The target was a YqeG family HAD IIIA-type phosphatase from a Nitrospirota bacterium.

Target sequence: MNKFSVITLAWRLAKPLDERLNAPIYVEELTEERFRKLGAGAVVLDHDGVLGPSRSDAPDETGIKILNGAVKAFGAGKVFVLSNTSSKREIREQRYENLVDGVRYIKSEKKPDPAGLGIASDLCKIDIRKIAVIDDGLLTGILMALSSGAIPVYAKRKRMSENLFAKTVRLSTTWPQIMCVRFLKRVREVWS

Its site consisted mainly of helices near the two ends of the chain, forming a hydrophobic surface bordered by lysines and arginines. The starting design was a 63-residue minibinder with two helices.

Starting sequence: MKITKKNSLKEYLDFAEYILELFQDSEEFAYKVEEGEASEEEKEEFFEYVRRIKEAYLDFMRE

Predicted complex (target, then binder):
């Protein structure tokens, strides 16, 4: 999906995007119990800034704990990881397979393109409307969820051991998305 | 930036697209660093660029 298509979609959905931005959760709070309360039958999670540091090859210890909770809540084959970091697809797929039972790493078109969400739906036979998308990217995962009718869960890590490079990448990707949503919301207020 | 109907909607949507282009450039640079293809000068430029994004975001949020 090109950037013009993303902006058009974000313009249409500026209000619900802003609502999610104002109501984030901390990923660490997602226990088995909290997963069960999402109203979902399956879950798709981001990697970067959610399950581990940006550009990392594998989930960190907290990320593994969160994934195990999701597997307990939804069952094996109902928990997926979907990331826009395409250069890490092969190494991450191998690492997730070795580290967490019941979780599948999806290789697909970049979010907000719904292809990866569609793959998850097809693999687990759960309607997209019953899939929760847990992501720290307003114009990637959250926009994908909103535009597809999935359950958007805007999430961020409270604590993460990350080096300066990883932190810089994370902030360079998340801050422009936040700024864009705030900006589009203000523009839409003038035009409504 | 003050948002008024004196500017066209297209102008504002074009600015939003510019904001998004900022993070695409940083992702390409991150890959270049991982491949060992970035000079020390280029790495310094990247950190300064991200610092400028932080400042712009914080200034925008104060309005």
């Amino acid at each position: 999906m090109n950037k013009f298509s993303v902006i058009t979609l974000a313009w249409r959905l500026a209000k619900p995007l802003d609502e999610r931005l104002n109501a984030p959760i901390y990923v660490e709070e997602l226990t088995e119990e909290r997963f069960r309360k999402l109203g979902a039958g399956a879950v798709v999670l981001d990697h970067d800034g959610v399950l581990g540091p940006s550009r990392s090859d594998a989930p960190d210890e907290t990320g593994i704990k969160i994934l195990n909770g999701a597997v307990k809540a939804f069952g094996a084959g109902k928990v997926f990881v979907l990331s826009n970091t395409s250069s890490k697809r092969e190494i991450r797929e191998q690492r997730y397979e070795n580290l967490v039972d019941g979780v599948r790493y999806i290789k697909s078109e970049k979010k907000p393109d719904p292809a990866g969400l569609g793959i998850a739906s097809d693999l687990c036979k759960i309607d997209i409307r019953k899939i929760a998308v847990i992501d720290d990217g307003l114009l990637t995962g959250i926009l994908m969820a909103l535009s597809s009718g999935a359950i958007p869960v805007y999430a961020k890590r409270k604590r993460m051991s990350e080096n300066l490079f990883a932190k810089t990448v994370r902030l360079s990707t998340t801050w422009p998305q936040i700024m864009c949503v705030r900006f589009l919301k203000r523009v839409r207020e003038v035009w409504s | 930036m003050k948002i008024t109907k004196k500017n066209s909607l297209k102008e504002y949507l074009d600015f939003a697209e510019y904001i998004l282009e900022l993070f695409q450039d940083s992702e390409e640079f991150a890959y270049k660093v991982e491949e060992g293809e970035a000079s020390e000068e280029e790495k310094e430029e990247f950190f300064e660029y991200v610092r400028r994004i932080k400042e712009a975001y914080l200034d925008f949020m104060r309005e």

Every structure and every effect on binding described here was computed rather than measured. Each variant was made from the best design so far, called the parent, and compared with it. All substitutions were in the binder.

## Variant 1: position 34

With asparagine in place of Glu34, the binder showed a predicted loss in affinity. The glutamate, on the first helix, had formed a salt bridge with target Arg55, whereas asparagine rested against target Phe165. Losing the charge pair probably explained the result, and the parent was kept.

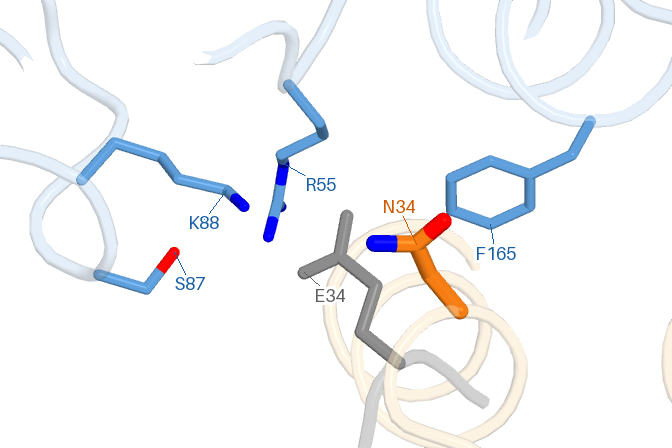
Asparagine (orange) in place of Glu34 (gray), with target Arg55, Lys88 and Phe165 (blue). Dashes in these pictures mark polar contacts in a single prediction; some don't hold up in repeat predictions, and the text doesn't count them.

## Variant 2: positions 8, 12 and 47

Binding was evaluated for aspartate in place of Ser8, glutamine in place of Tyr12 and alanine in place of Phe47, which together hurt predicted binding badly. Tyr12 had lain against target Phe183, Val187 and Trp191, and Phe47 against target Leu164 and Thr168. The variant could not be placed reliably on the target, so blaming the lost aromatic rings remained an inference.

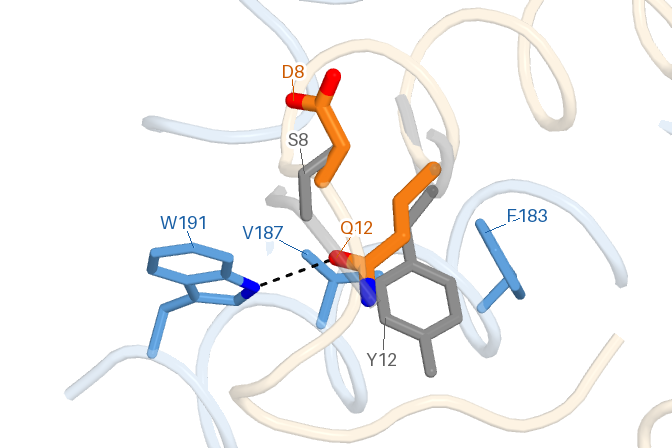
Glutamine in place of Tyr12 and aspartate in place of Ser8, with target Phe183, Val187 and Trp191.

## Variant 3: position 17

Valine in place of Glu17 made predicted binding stronger. On the first helix, glutamate had touched only target Lys3, while valine also reached Phe4 and Ile7. A small nonpolar side chain apparently suited this hydrophobic patch better, and the variant became the parent.

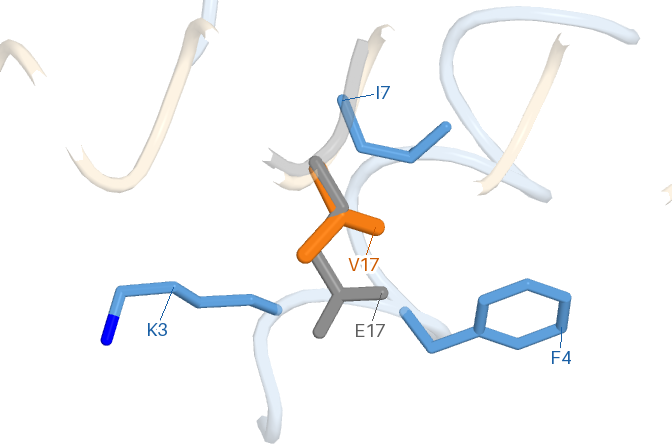
Valine in place of Glu17, with target Lys3, Phe4 and Ile7.

## Variant 4: positions 4 and 8

In silico, methionine in place of Thr4 and lysine in place of Ser8 lowered affinity sharply. Both original residues, in the opening loop, had only grazed target Trp191, and neither replacement made a lasting contact. Nearby, binder Ile3 lost its hold on target Phe183, Arg186 and Val187, suggesting that the loop had shifted.

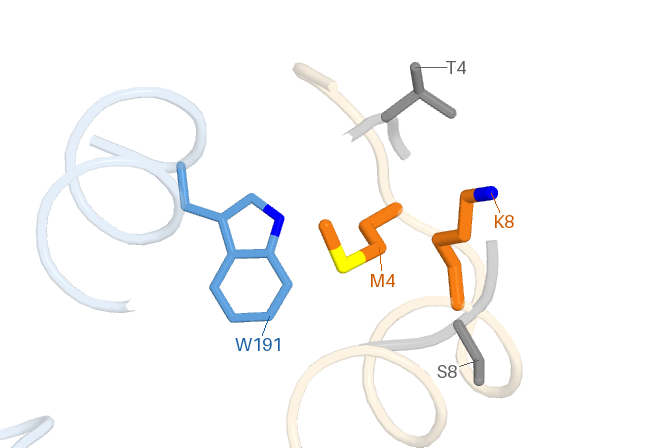
Methionine in place of Thr4 and lysine in place of Ser8, with target Trp191 and the parent overlaid on the new pose.

## Variant 5: positions 14 and 34

Consider isoleucine in place of Asp14 and tryptophan in place of Glu34, which greatly worsened modelled binding. Position 14 hardly reached target Phe4 either way. Glu34 touched only target Phe165 in this parent, and tryptophan added Arg55, so the contacts did not explain the loss.

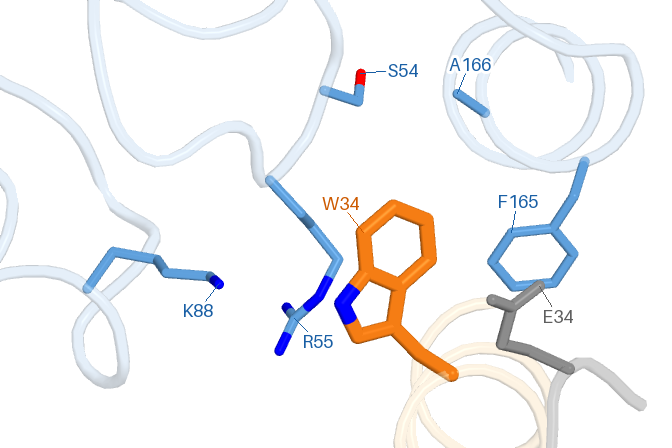
Tryptophan in place of Glu34, with target Arg55, Lys88 and Phe165.

## Variant 6: positions 24, 31 and 60

Relative to the parent, aspartates in place of Gln24 and Tyr31, with glutamate in place of Phe60, were predicted to favor complex formation. Asp24 exchanged a hydrogen bond to target Lys3 for a salt bridge. Asp31 paired with target Arg55, which tyrosine had merely brushed. On the second helix, Glu60 retained contact with target Phe183, hydrogen-bonded to its backbone and formed a salt bridge with target Arg186.

Matching the site's positive border probably helped, though no single substitution could be credited. All three were carried forward.

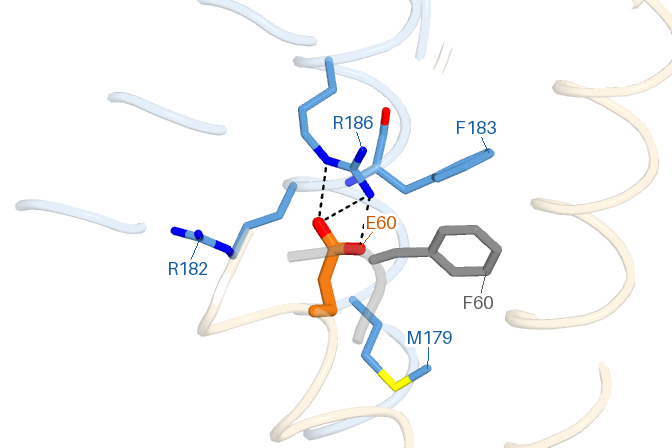
Glutamate in place of Phe60, with target Met179, Arg182, Phe183 and Arg186 and the parent overlaid on the new pose.

## Variant 7: positions 3 and 12

After receiving alanine in place of Ile3 and tryptophan in place of Tyr12, the binder showed a large loss in computed affinity. Ile3 had lain along the target's last helix from Phe183 to Trp191, where alanine found no stable contact. Tryptophan kept tyrosine's partners and added target Val190, but binder Lys5 lost Val190 and Trp191. A loosened opening loop was one plausible cause.

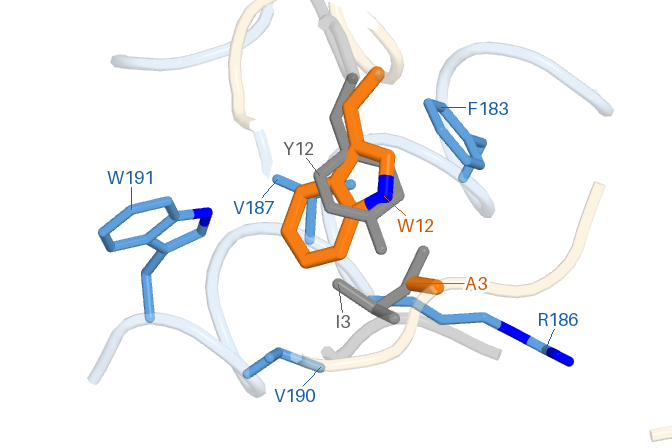
Tryptophan in place of Tyr12 and alanine in place of Ile3, with target Phe183, Val187, Val190 and Trp191.

## Variant 8: positions 4 and 34

Binding was evaluated for phenylalanine in place of Thr4 and tyrosine in place of Glu34, which were predicted to hurt it severely. Position 4 stayed at the fringe of target Trp191. Tyrosine gained a hydrogen bond to the backbone of target Ser54 but gave up this parent's salt bridge to Arg55, possibly a poor trade.

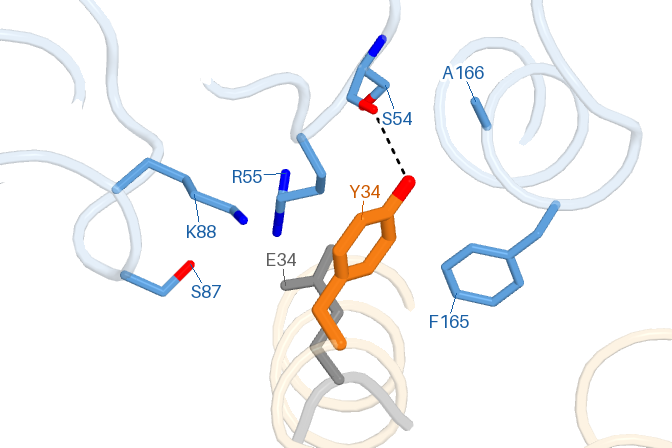
Tyrosine in place of Glu34, with target Ser54, Arg55 and Phe165.

## Variant 9: positions 23, 47 and 63

Tryptophan in place of Phe23, tyrosine in place of Phe47 and asparagine in place of Glu63 made modelled binding weaker. Both aromatic replacements kept their predecessors' partners. At the binder's tail, asparagine lost the salt bridge to target Arg186, which may have contributed.

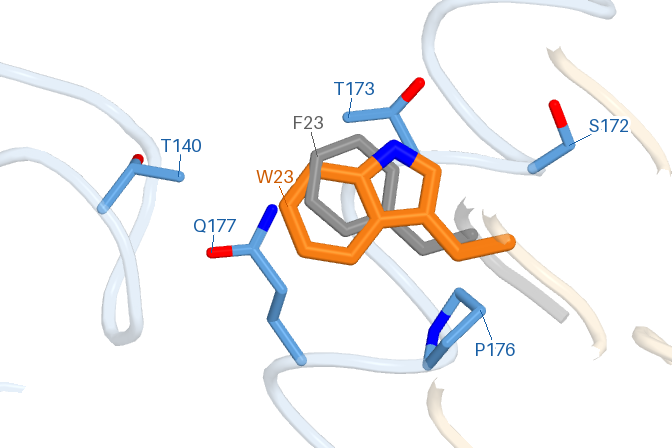
Tryptophan in place of Phe23, with target Thr140, Thr173, Pro176 and Gln177.

## Variant 10: positions 9, 27 and 47

In silico, phenylalanine in place of Leu9, leucine in place of Glu27 and isoleucine in place of Phe47 reduced affinity greatly. Phe9 kept target Trp11 and Trp191 and added Val187. However, Leu27 lost the salt bridge to target Arg55, and Ile47 no longer held target Leu164 or Thr168. These losses may have outweighed the added packing.

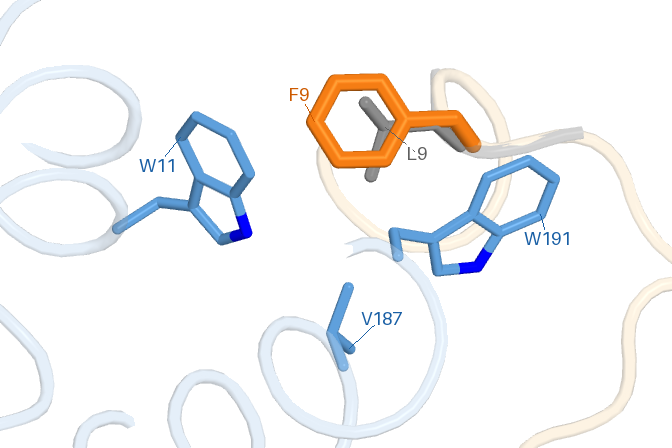
Phenylalanine in place of Leu9, with target Trp11, Val187 and Trp191.

## Variant 11: position 12

Consider arginine in place of Tyr12, which made predicted binding far worse. Arginine met the same target residues, Phe183, Val187 and Trp191, while binder Met1 and Ile3 lost contact with target Arg186. A flexible, charged side chain probably suited this hydrophobic patch poorly, even though it reached the same neighbors.

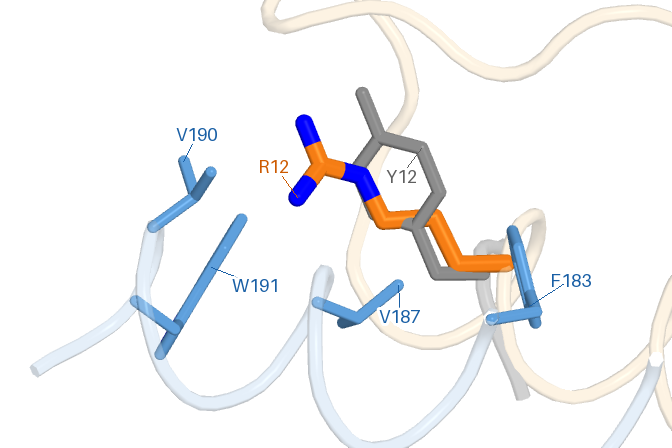
Arginine in place of Tyr12, with target Phe183, Val187 and Trp191.

## Variant 12: positions 23, 34 and 56

Relative to the parent, glycine in place of Phe23, methionine in place of Glu34 and isoleucine in place of Ala56 were predicted to disfavor complex formation strongly. Glycine surrendered the ring's packing against target Thr140, Thr173 and Gln177, and may have destabilized the first helix. Methionine lost the salt bridge to target Arg55, while position 56 stayed against target Met179. Their effects could not be separated.

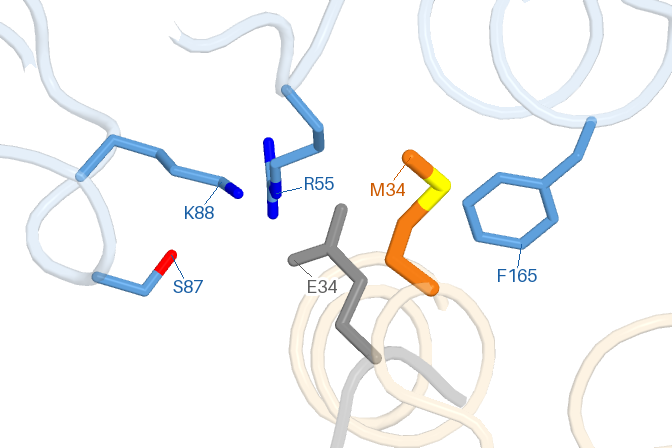
Methionine in place of Glu34, with target Arg55, Lys88 and Phe165.

## Variant 13: position 19

With threonine in place of Ile19, the binder showed a drop in expected affinity. Midway along the first helix, isoleucine had contacted target Pro176, Met179 and Cys180, and threonine missed Met179. The smaller, more polar side chain probably covered this nonpolar surface less well.

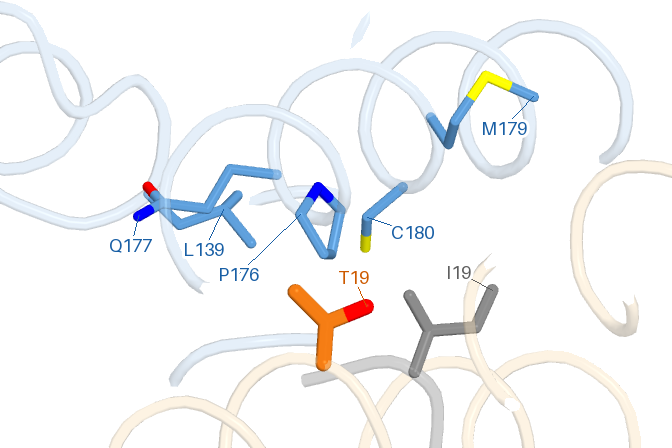
Threonine in place of Ile19, with target Pro176, Met179 and Cys180.

## Variant 14: positions 13 and 21

Binding was evaluated for lysine in place of Leu13 and glutamine in place of Glu21, which together helped predicted binding. Lysine kept leucine's contacts with target Ile7 and Trp11 and added Phe4, presumably through its long hydrocarbon stem. Glutamine stayed against target Lys3 and gained a hydrogen bond to it. Either could have contributed, and both were carried forward.

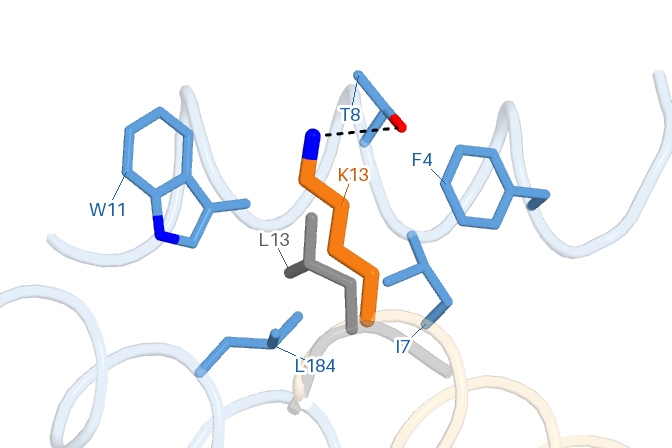
Lysine in place of Leu13, with target Phe4, Ile7 and Trp11.

## Variant 15: positions 3, 60 and 61

Leucine in place of Ile3, phenylalanine in place of Glu60 and glutamate in place of Met61 made computed binding much weaker. Leucine kept isoleucine's partners, and Phe60 reached target Arg182 and Arg186 as well as Phe183. Glu61 traded methionine's packing against those residues for a salt bridge to Arg182. Binder Lys13 also lost target Ile7 and Trp11, hinting at a wider shift. The parent was kept.

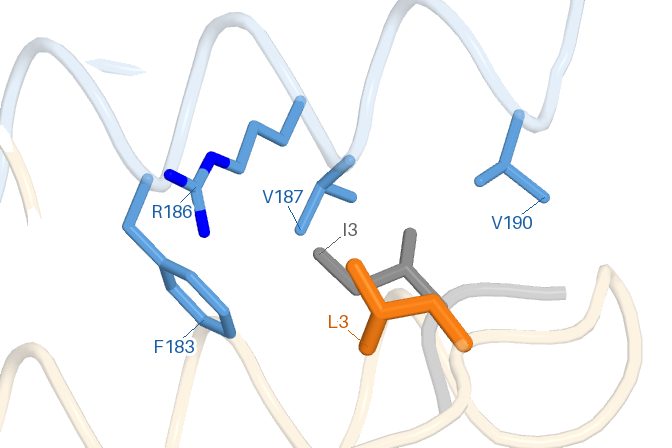
Leucine in place of Ile3, with target Phe183, Arg186, Val187 and Val190.

## What the predictions favored

The best design was variant 14, which had a confidently modelled interface and was predicted to bind far better than the start. Its new residues were Lys13, Val17, Gln21, Asp24, Asp31 and Glu60.

Final sequence: MKITKKNSLKEYKDFAVYILQLFDDSEEFADKVEEGEASEEEKEEFFEYVRRIKEAYLDEMRE

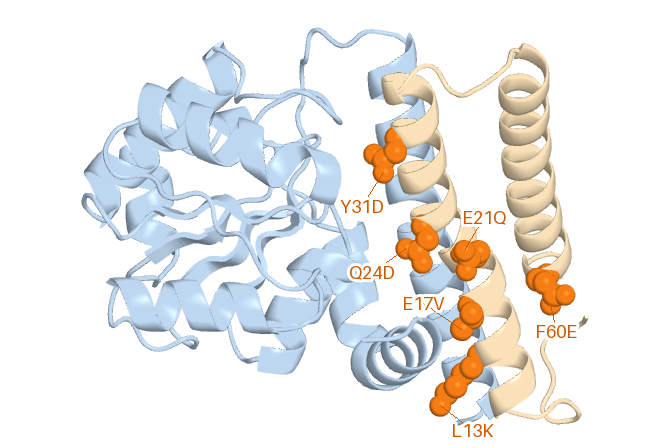
The final complex, with the target pale blue, the binder pale orange and the side chains that differ from the start as orange spheres.

The predictions favored a largely hydrophobic binding face. Single substitutions supported tyrosine over arginine at binder position 12, valine over glutamate at 17 and isoleucine over threonine at 19. Binder Ile3, Phe23, Phe47 and Met61 also supplied packing, although they were only changed alongside other residues.

Around that face, the predictions favored acidic side chains opposite the target's positive charges: binder Asp24 by target Lys3, and binder Asp31 and Glu34 by target Arg55. Binder Glu60 was favored together with the two aspartates, and Lys13 and Gln21 as a pair.

The changes to avoid were removing the charge at position 34, stripping away large packing side chains and disturbing the opening loop, since every variant that did so had weaker predicted binding. No variant that introduced a larger aromatic side chain improved on its parent, even when the ring reached more of the target.